Designing a minibinder against an Arm DNA-binding domain

Our target is an Arm DNA-binding domain-containing protein from Acetobacteraceae, possibly a single domain of a longer chain. Its site is a set of strands rich in arginines and aromatic residues, bordered by loops and helices.

Here is the target sequence: MHPVEEAIPRISKRIIATLQPAEKDYIVSDDQVAGFALRVWPSGRMSYVVHYRSNGRFRRYTIGHHGPWTADKACDEAIKILAQRSGRAHPTPGRSFPSACGG

And here is our starting design, an 87-residue minibinder: MEITVKLLGEEVTVPIKPSDKREQFLENLEIPSSPEQLKYDMIDNVLDLHPGMSFKEAERYGDKMAEYAKKGDEEGARKLLEKVLNQ

The two are predicted to dock like this:
Amino acid sequence: MHPVEEAIPRISKRIIATLQPAEKDYIVSDDQVAGFALRVWPSGRMSYVVHYRSNGRFRRYTIGHHGPWTADKACDEAIKILAQRSGRAHPTPGRSFPSACGG
Amino acid sequence: MEITVKLLGEEVTVPIKPSDKREQFLENLEIPSSPEQLKYDMIDNVLDLHPGMSFKEAERYGDKMAEYAKKGDEEGARKLLEKVLNQ
């Protein structure tokens, strides 16, 4: 049961502004694009990453760093990479609008 | 062992000591479609392999790899990868 209808969390400039570094790097996963995530380094630097499966192993690829890359640009690139690597970078069926990488 | 990877379409063959981290490093280098993407991928892969390395030093490796890839300098790219992966 959903007591309140919430916007699905996605990696955005607003969400990124709330993140704080920790003792170890950590990952924040995007709810809209499976495999798309943000890596937060202890230094406070952040990397846009995509997780995919290769030869039966989970892999992590860095798309770009936050700053030169934006969340929207990185999300678009993640979809492209996932389509090339897994063939499953499509939005959830029945959710064709709005775009998975909401602008 | 020797692994061949495509860096922006250019094949580079690198002798490595096998490990999951080194294989993932090389596999990830095939994904970038531009020298800019290759730079960022290289930086983070280098930091994963060498966690004590400073960001500045890792960035230097990323910049060099992107430069080699832009020029099509297979020998430079191979030597840089050998240095990072085997040292």

We work from models of the two proteins bound together, so every structure and binding outcome is a prediction, not a measurement.

At the outset, the binder's first helix faces the target's R57 and R59, and the loop after it lies against Y52 and Y61. Its second helix runs past target W69, H65, T62 and W41, and its third reaches R45. Each trial makes a substitution in the running best, initially this design, and is compared with it.

We begin with Y40M, in the binder's second helix, and the result is a large predicted loss. The tyrosine lies against the target's G64, H65, P68 and W69, whereas with methionine the model finds no reliable binding arrangement. A flexible chain probably cannot replace a broad, flat ring on this surface.

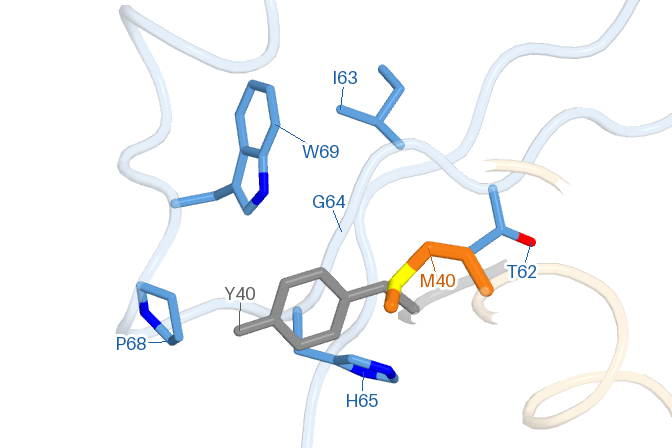
Y40M near target G64, H65, P68 and W69, with the old side chain in gray, the new one in orange and target residues in blue. These views use one predicted model apiece and draw its polar contacts as dashes; the description keeps to bonds found in a majority of the models.

F55E, in the third helix, is predicted to be strongly deleterious. Phenylalanine rests on target R45 and H65. Glutamate instead forms a salt bridge with R45 and a hydrogen bond to S43, but these apparently do not repay the lost ring packing. An arginine on the target does not always call for an acid.

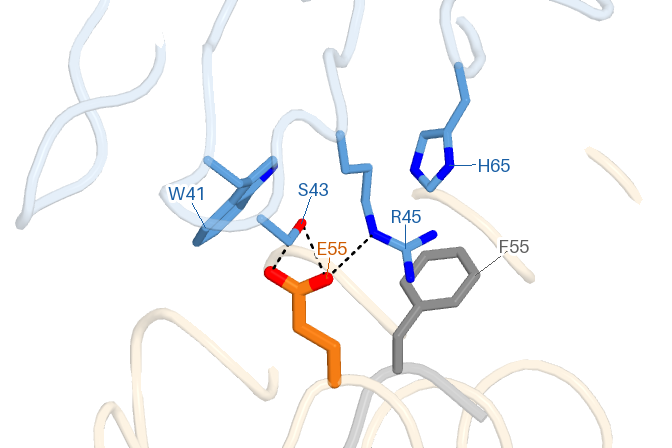
F55E with target W41, S43, R45 and H65.

With E27K, in the first helix, predicted affinity decreases sharply. The glutamate hydrogen-bonds to target S54 and pairs with R59, while the lysine variant has no dependable modelled placement. Repulsion from R57 and R59 is a likely cause.

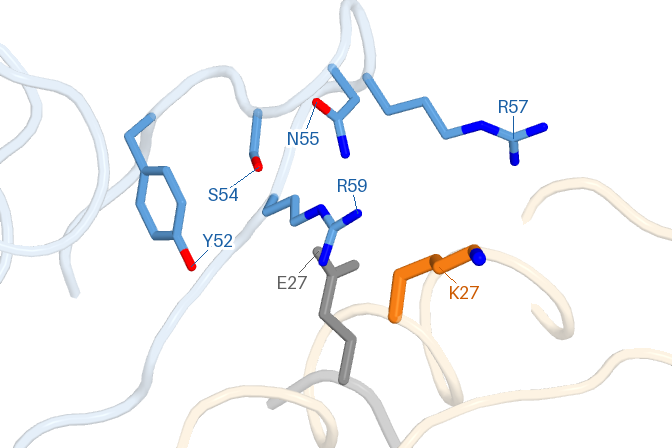
E27K with target S54, R57 and R59.

At the same position, E27I is expected to reduce affinity. Isoleucine gives up the S54 hydrogen bond and the salt bridge, though it packs against target R57 and R59 and bonds to R59 through its backbone. Nearby, binder N28 loses touch with target Y52 and Y61, so the cost may lie partly in how a branched side chain reseats this helix.

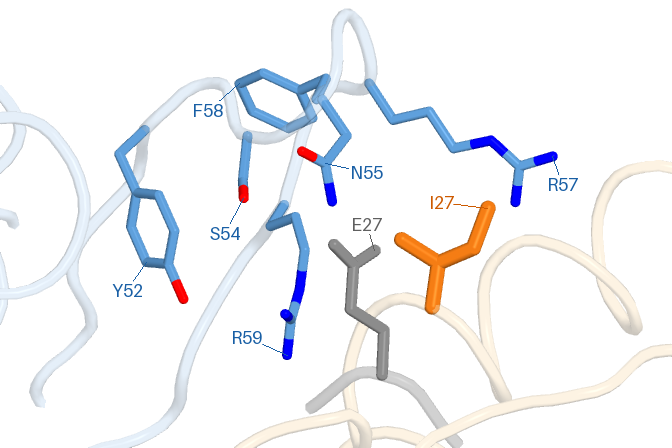
E27I with target S54, R57, F58 and R59.

D20L, earlier in that helix, brings a predicted loss. Aspartate forms salt bridges with target R57 and R59, and leucine makes no lasting contact with the target. Negative charge seems useful beside these arginines.

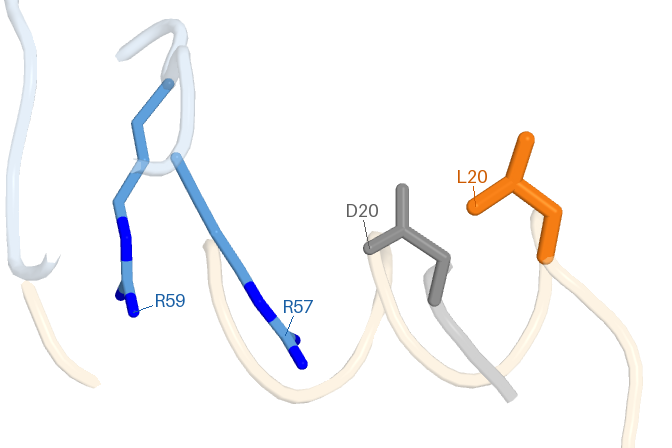
D20L with target R57 and R59.

For I31F, in the loop after the first helix, the predicted loss is large. Isoleucine nestles among target Y52, Y61, I81 and R85, but phenylalanine keeps only Y52 and R85. Binder N28 also comes away from Y52 and Y61. The ring may be too bulky to settle here without displacing its neighbours.

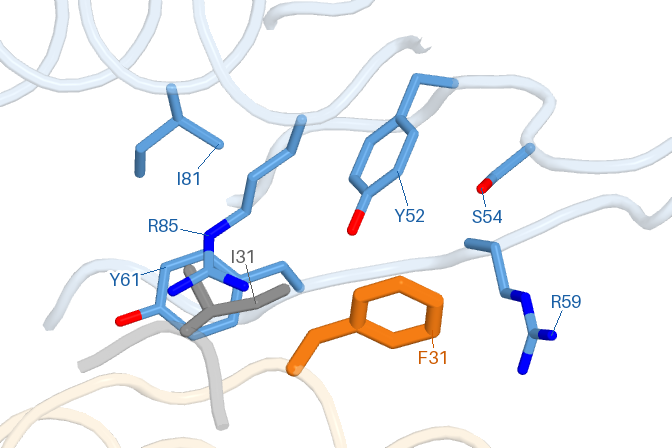
I31F with target Y52, Y61, I81 and R85.

Returning to position 27, we find that E27P is predicted to be deleterious. The glutamate's bonds to target S54 and R59 give way to a backbone hydrogen bond to Y52. Proline tends to distort helices, which could explain why binder Q24, P32 and Q37 all lose packing as well. The starting design is still the running best.

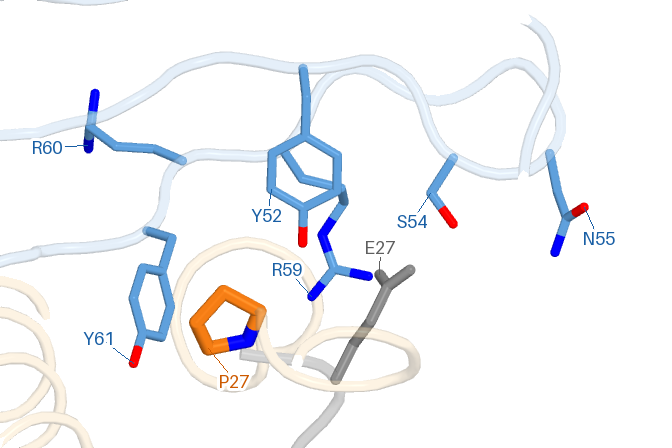
E27P with target Y52, S54, R59 and Y61.

D41N, in the second helix, gives a predicted gain. Aspartate simply leans on target Y61. Asparagine keeps that contact, packs against T62 and hydrogen-bonds to the T62 backbone. Its amide is nearly the same size but can donate a hydrogen bond and carries no charge, which plausibly suits a close approach to the strand. Elsewhere contacts are traded, with binder Q37 gaining a bond to Y61 and N28 losing its bonds to Y52 and R60. We carry D41N forward in the running best.

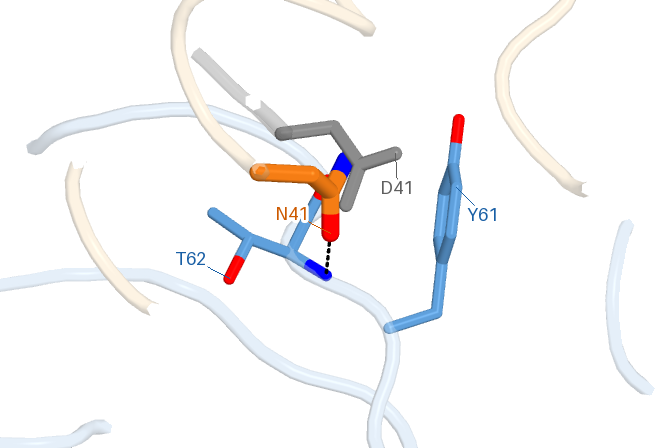
D41N with target Y61 and T62.

One helical turn along, D44V is expected to reduce affinity greatly. Aspartate packs on target W41 and T62 while hydrogen-bonding to S47, T62 and H65. Valine preserves the packing and none of those bonds, suggesting that the polar network is what makes this position valuable.

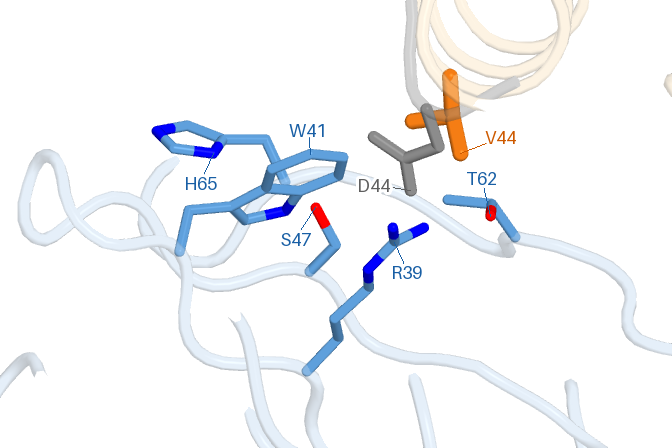
D44V with target W41, S47, T62 and H65.

Back in the loop, we try I31N, and predicted affinity increases. In the running best, the isoleucine now touches only target Y61. Asparagine gives that up, and its backbone hydrogen-bonds to R85, while binder E27 and N28 gain hydrogen bonds to R59 and R60. Since the new bond at position 31 comes from the backbone, the benefit may be indirect, with a small polar residue letting the loop settle differently. The running best becomes D41N/I31N.

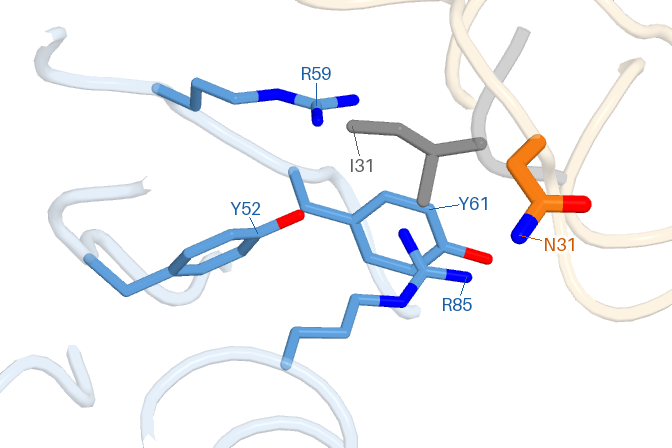
I31N with target Y52, R59, Y61 and R85.

D44E comes out as a predicted loss. Glutamate retains the aspartate's packing and its bonds to target S47 and H65. It loses the bond to T62, but adds one to W41 and a salt bridge with R39. Further away, binder Y40 leaves W69 and S33 loses its bond to R85. The longer chain may nudge the helix out of place, so the same charge and new contacts need not mean a better fit.

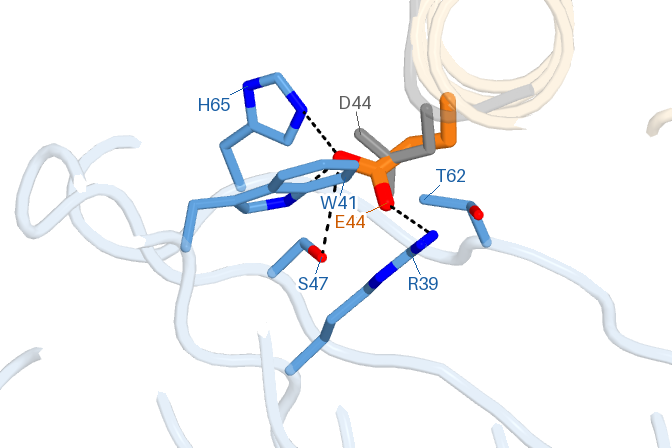
D44E with target R39, W41, S47, T62 and H65.

F55W is predicted to be neutral. By now the phenylalanine lies against target W41, R45 and H65, and tryptophan covers the same residues. Either aromatic ring appears to serve, and the running best keeps phenylalanine.

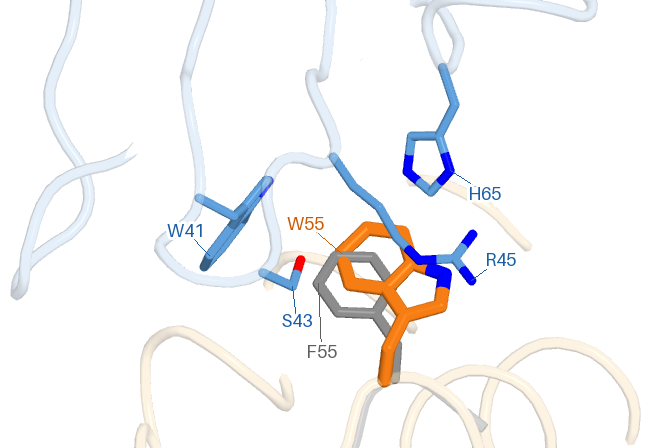
F55W with target W41, R45 and H65.

With D44M we see a large predicted loss, and the complex can no longer be modelled with confidence. Methionine cannot reproduce the aspartate's hydrogen bonds to target S47, T62 and H65. Taken with valine and glutamate, this suggests that the position needs both polarity and a short reach.

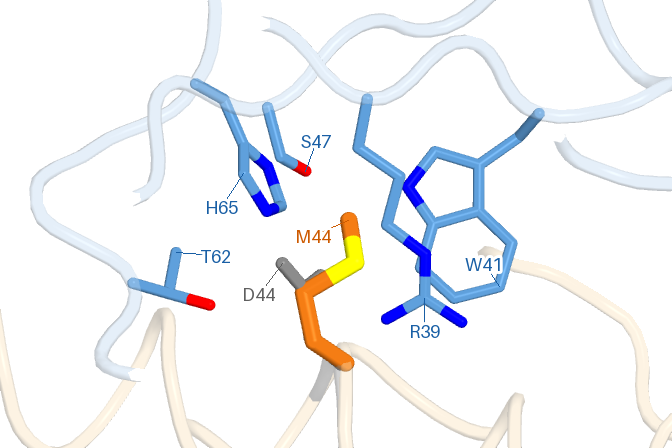
D44M laid onto the earlier design's pose, with target W41, S47, T62 and H65.

Next comes N41V, for which predicted affinity decreases. Valine still touches target T62 but loses the asparagine's packing on Y61 and its hydrogen bond to the T62 backbone. The binder's first helix also loses bonds to F58, R59 and R60. Small size alone does not seem to be enough here.

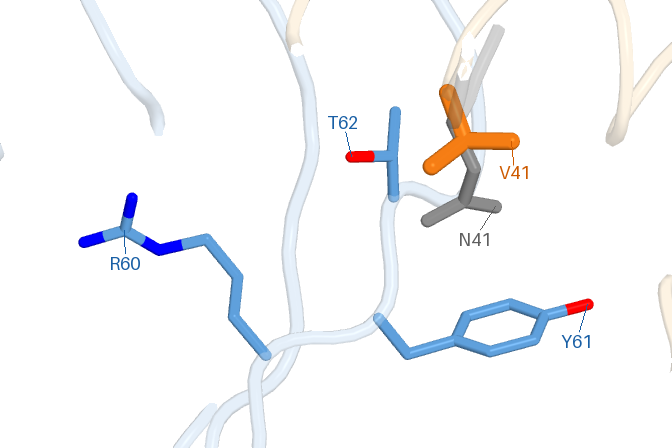
N41V with target R60, Y61 and T62.

Q37D, near the start of the second helix, is expected to reduce affinity substantially. Glutamine hydrogen-bonds to target Y61, E77 and the backbone of I63, and packs on Y61 and I63. The shorter aspartate holds on to Y61 alone and puts a negative charge near E77. Lost reach and repulsion probably both contribute.

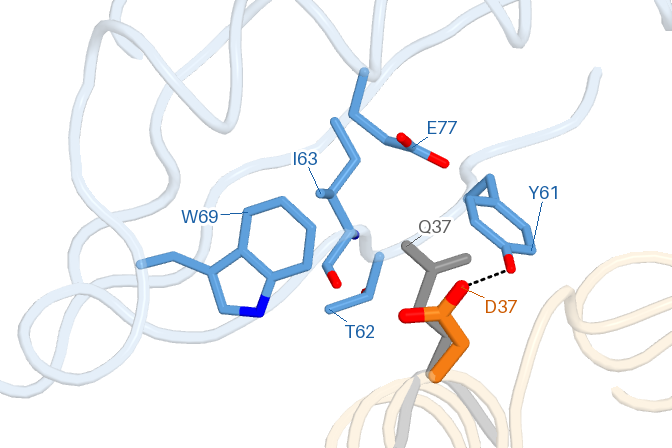
Q37D with target Y61, I63 and E77.

E27M leaves predicted affinity essentially unchanged. In the running best, glutamate forms a salt bridge with target R57 and a backbone hydrogen bond to R59, whereas methionine just lies along R57. Charge is therefore not essential at this stage, and a flexible, unbranched chain may compensate through packing. Remember, though, that lysine, isoleucine and proline were tried in the starting design, so the comparison is imperfect. Glutamate stays.

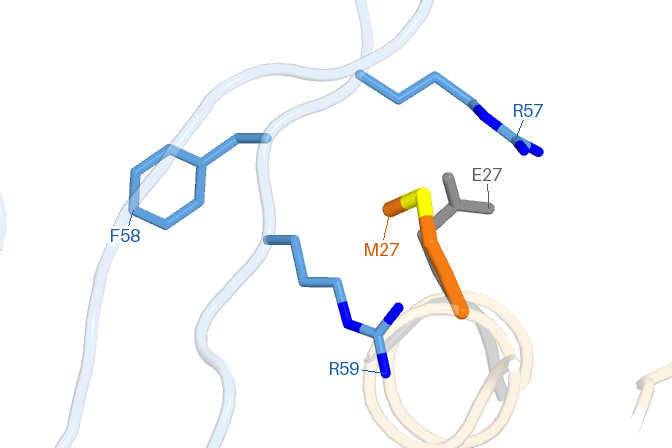
E27M with target R57, F58 and R59.

N41R is predicted to be highly deleterious. Arginine keeps the asparagine's contacts with target Y61 and T62, including the backbone hydrogen bond, and even adds a bond to Y61. However, the binder shifts on the target, and the first helix exchanges its bonds to the F58 to R60 stretch for different contacts. The likely lesson is that the bond to T62 helps when a compact side chain can make it without moving the binder.

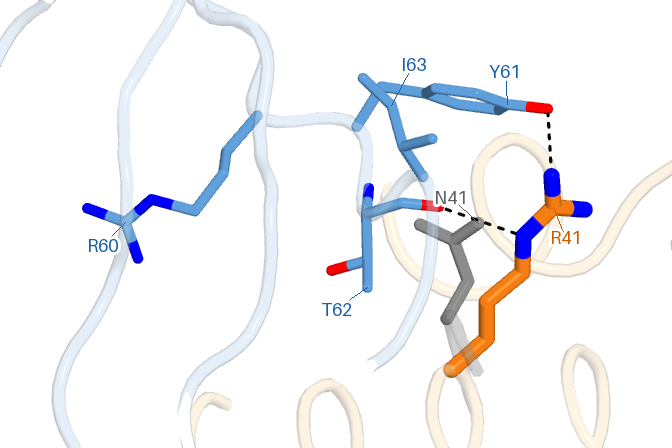
N41R with target R60, Y61, T62 and I63.

The best design overall is D41N/I31N, with a confidently modelled interface and a large predicted gain over the start.

Here is its sequence: MEITVKLLGEEVTVPIKPSDKREQFLENLENPSSPEQLKYNMIDNVLDLHPGMSFKEAERYGDKMAEYAKKGDEEGARKLLEKVLNQ

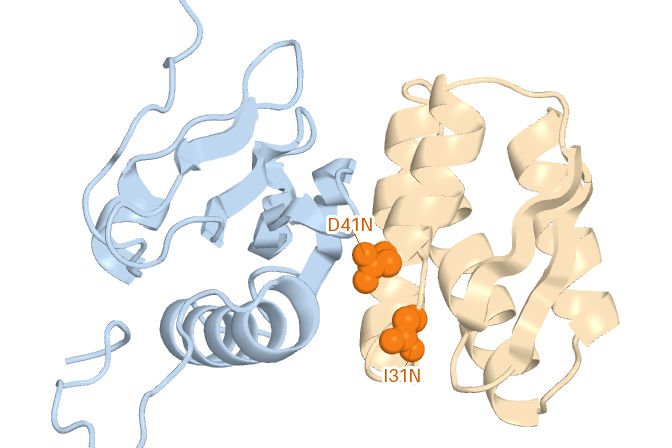
The whole final complex, with the target in pale blue, the binder in pale orange and the side chains that differ from the start as orange spheres.

So what does this target want from a binder? The predictions favor an interface centred on the second helix, laid along the target's Y61 to H65 stretch. They favor glutamine at binder position 37 to reach I63 and E77, tyrosine at 40 to cover G64, H65 and W69, asparagine at 41 to meet the T62 backbone, and aspartate at 44 to link S47, T62 and H65.

On one flank, they favor an aromatic ring at position 55, phenylalanine or tryptophan, against W41, R45 and H65. On the other, they favor a small polar residue at 31 and glutamate or methionine at 27 beside R57. Aspartate is preferred to leucine at 20, although that evidence comes from the starting design and its salt bridges are absent from the final model.

The predictions argue against lysine, isoleucine or proline at 27, a bulky ring at 31, an acid at 37 or 55, and giving up the ring at 40. At 41 and 44, they argue against both hydrophobic and longer replacements. Above all, they favor side chains whose length and polarity fit their own spot without disturbing the rest of the interface.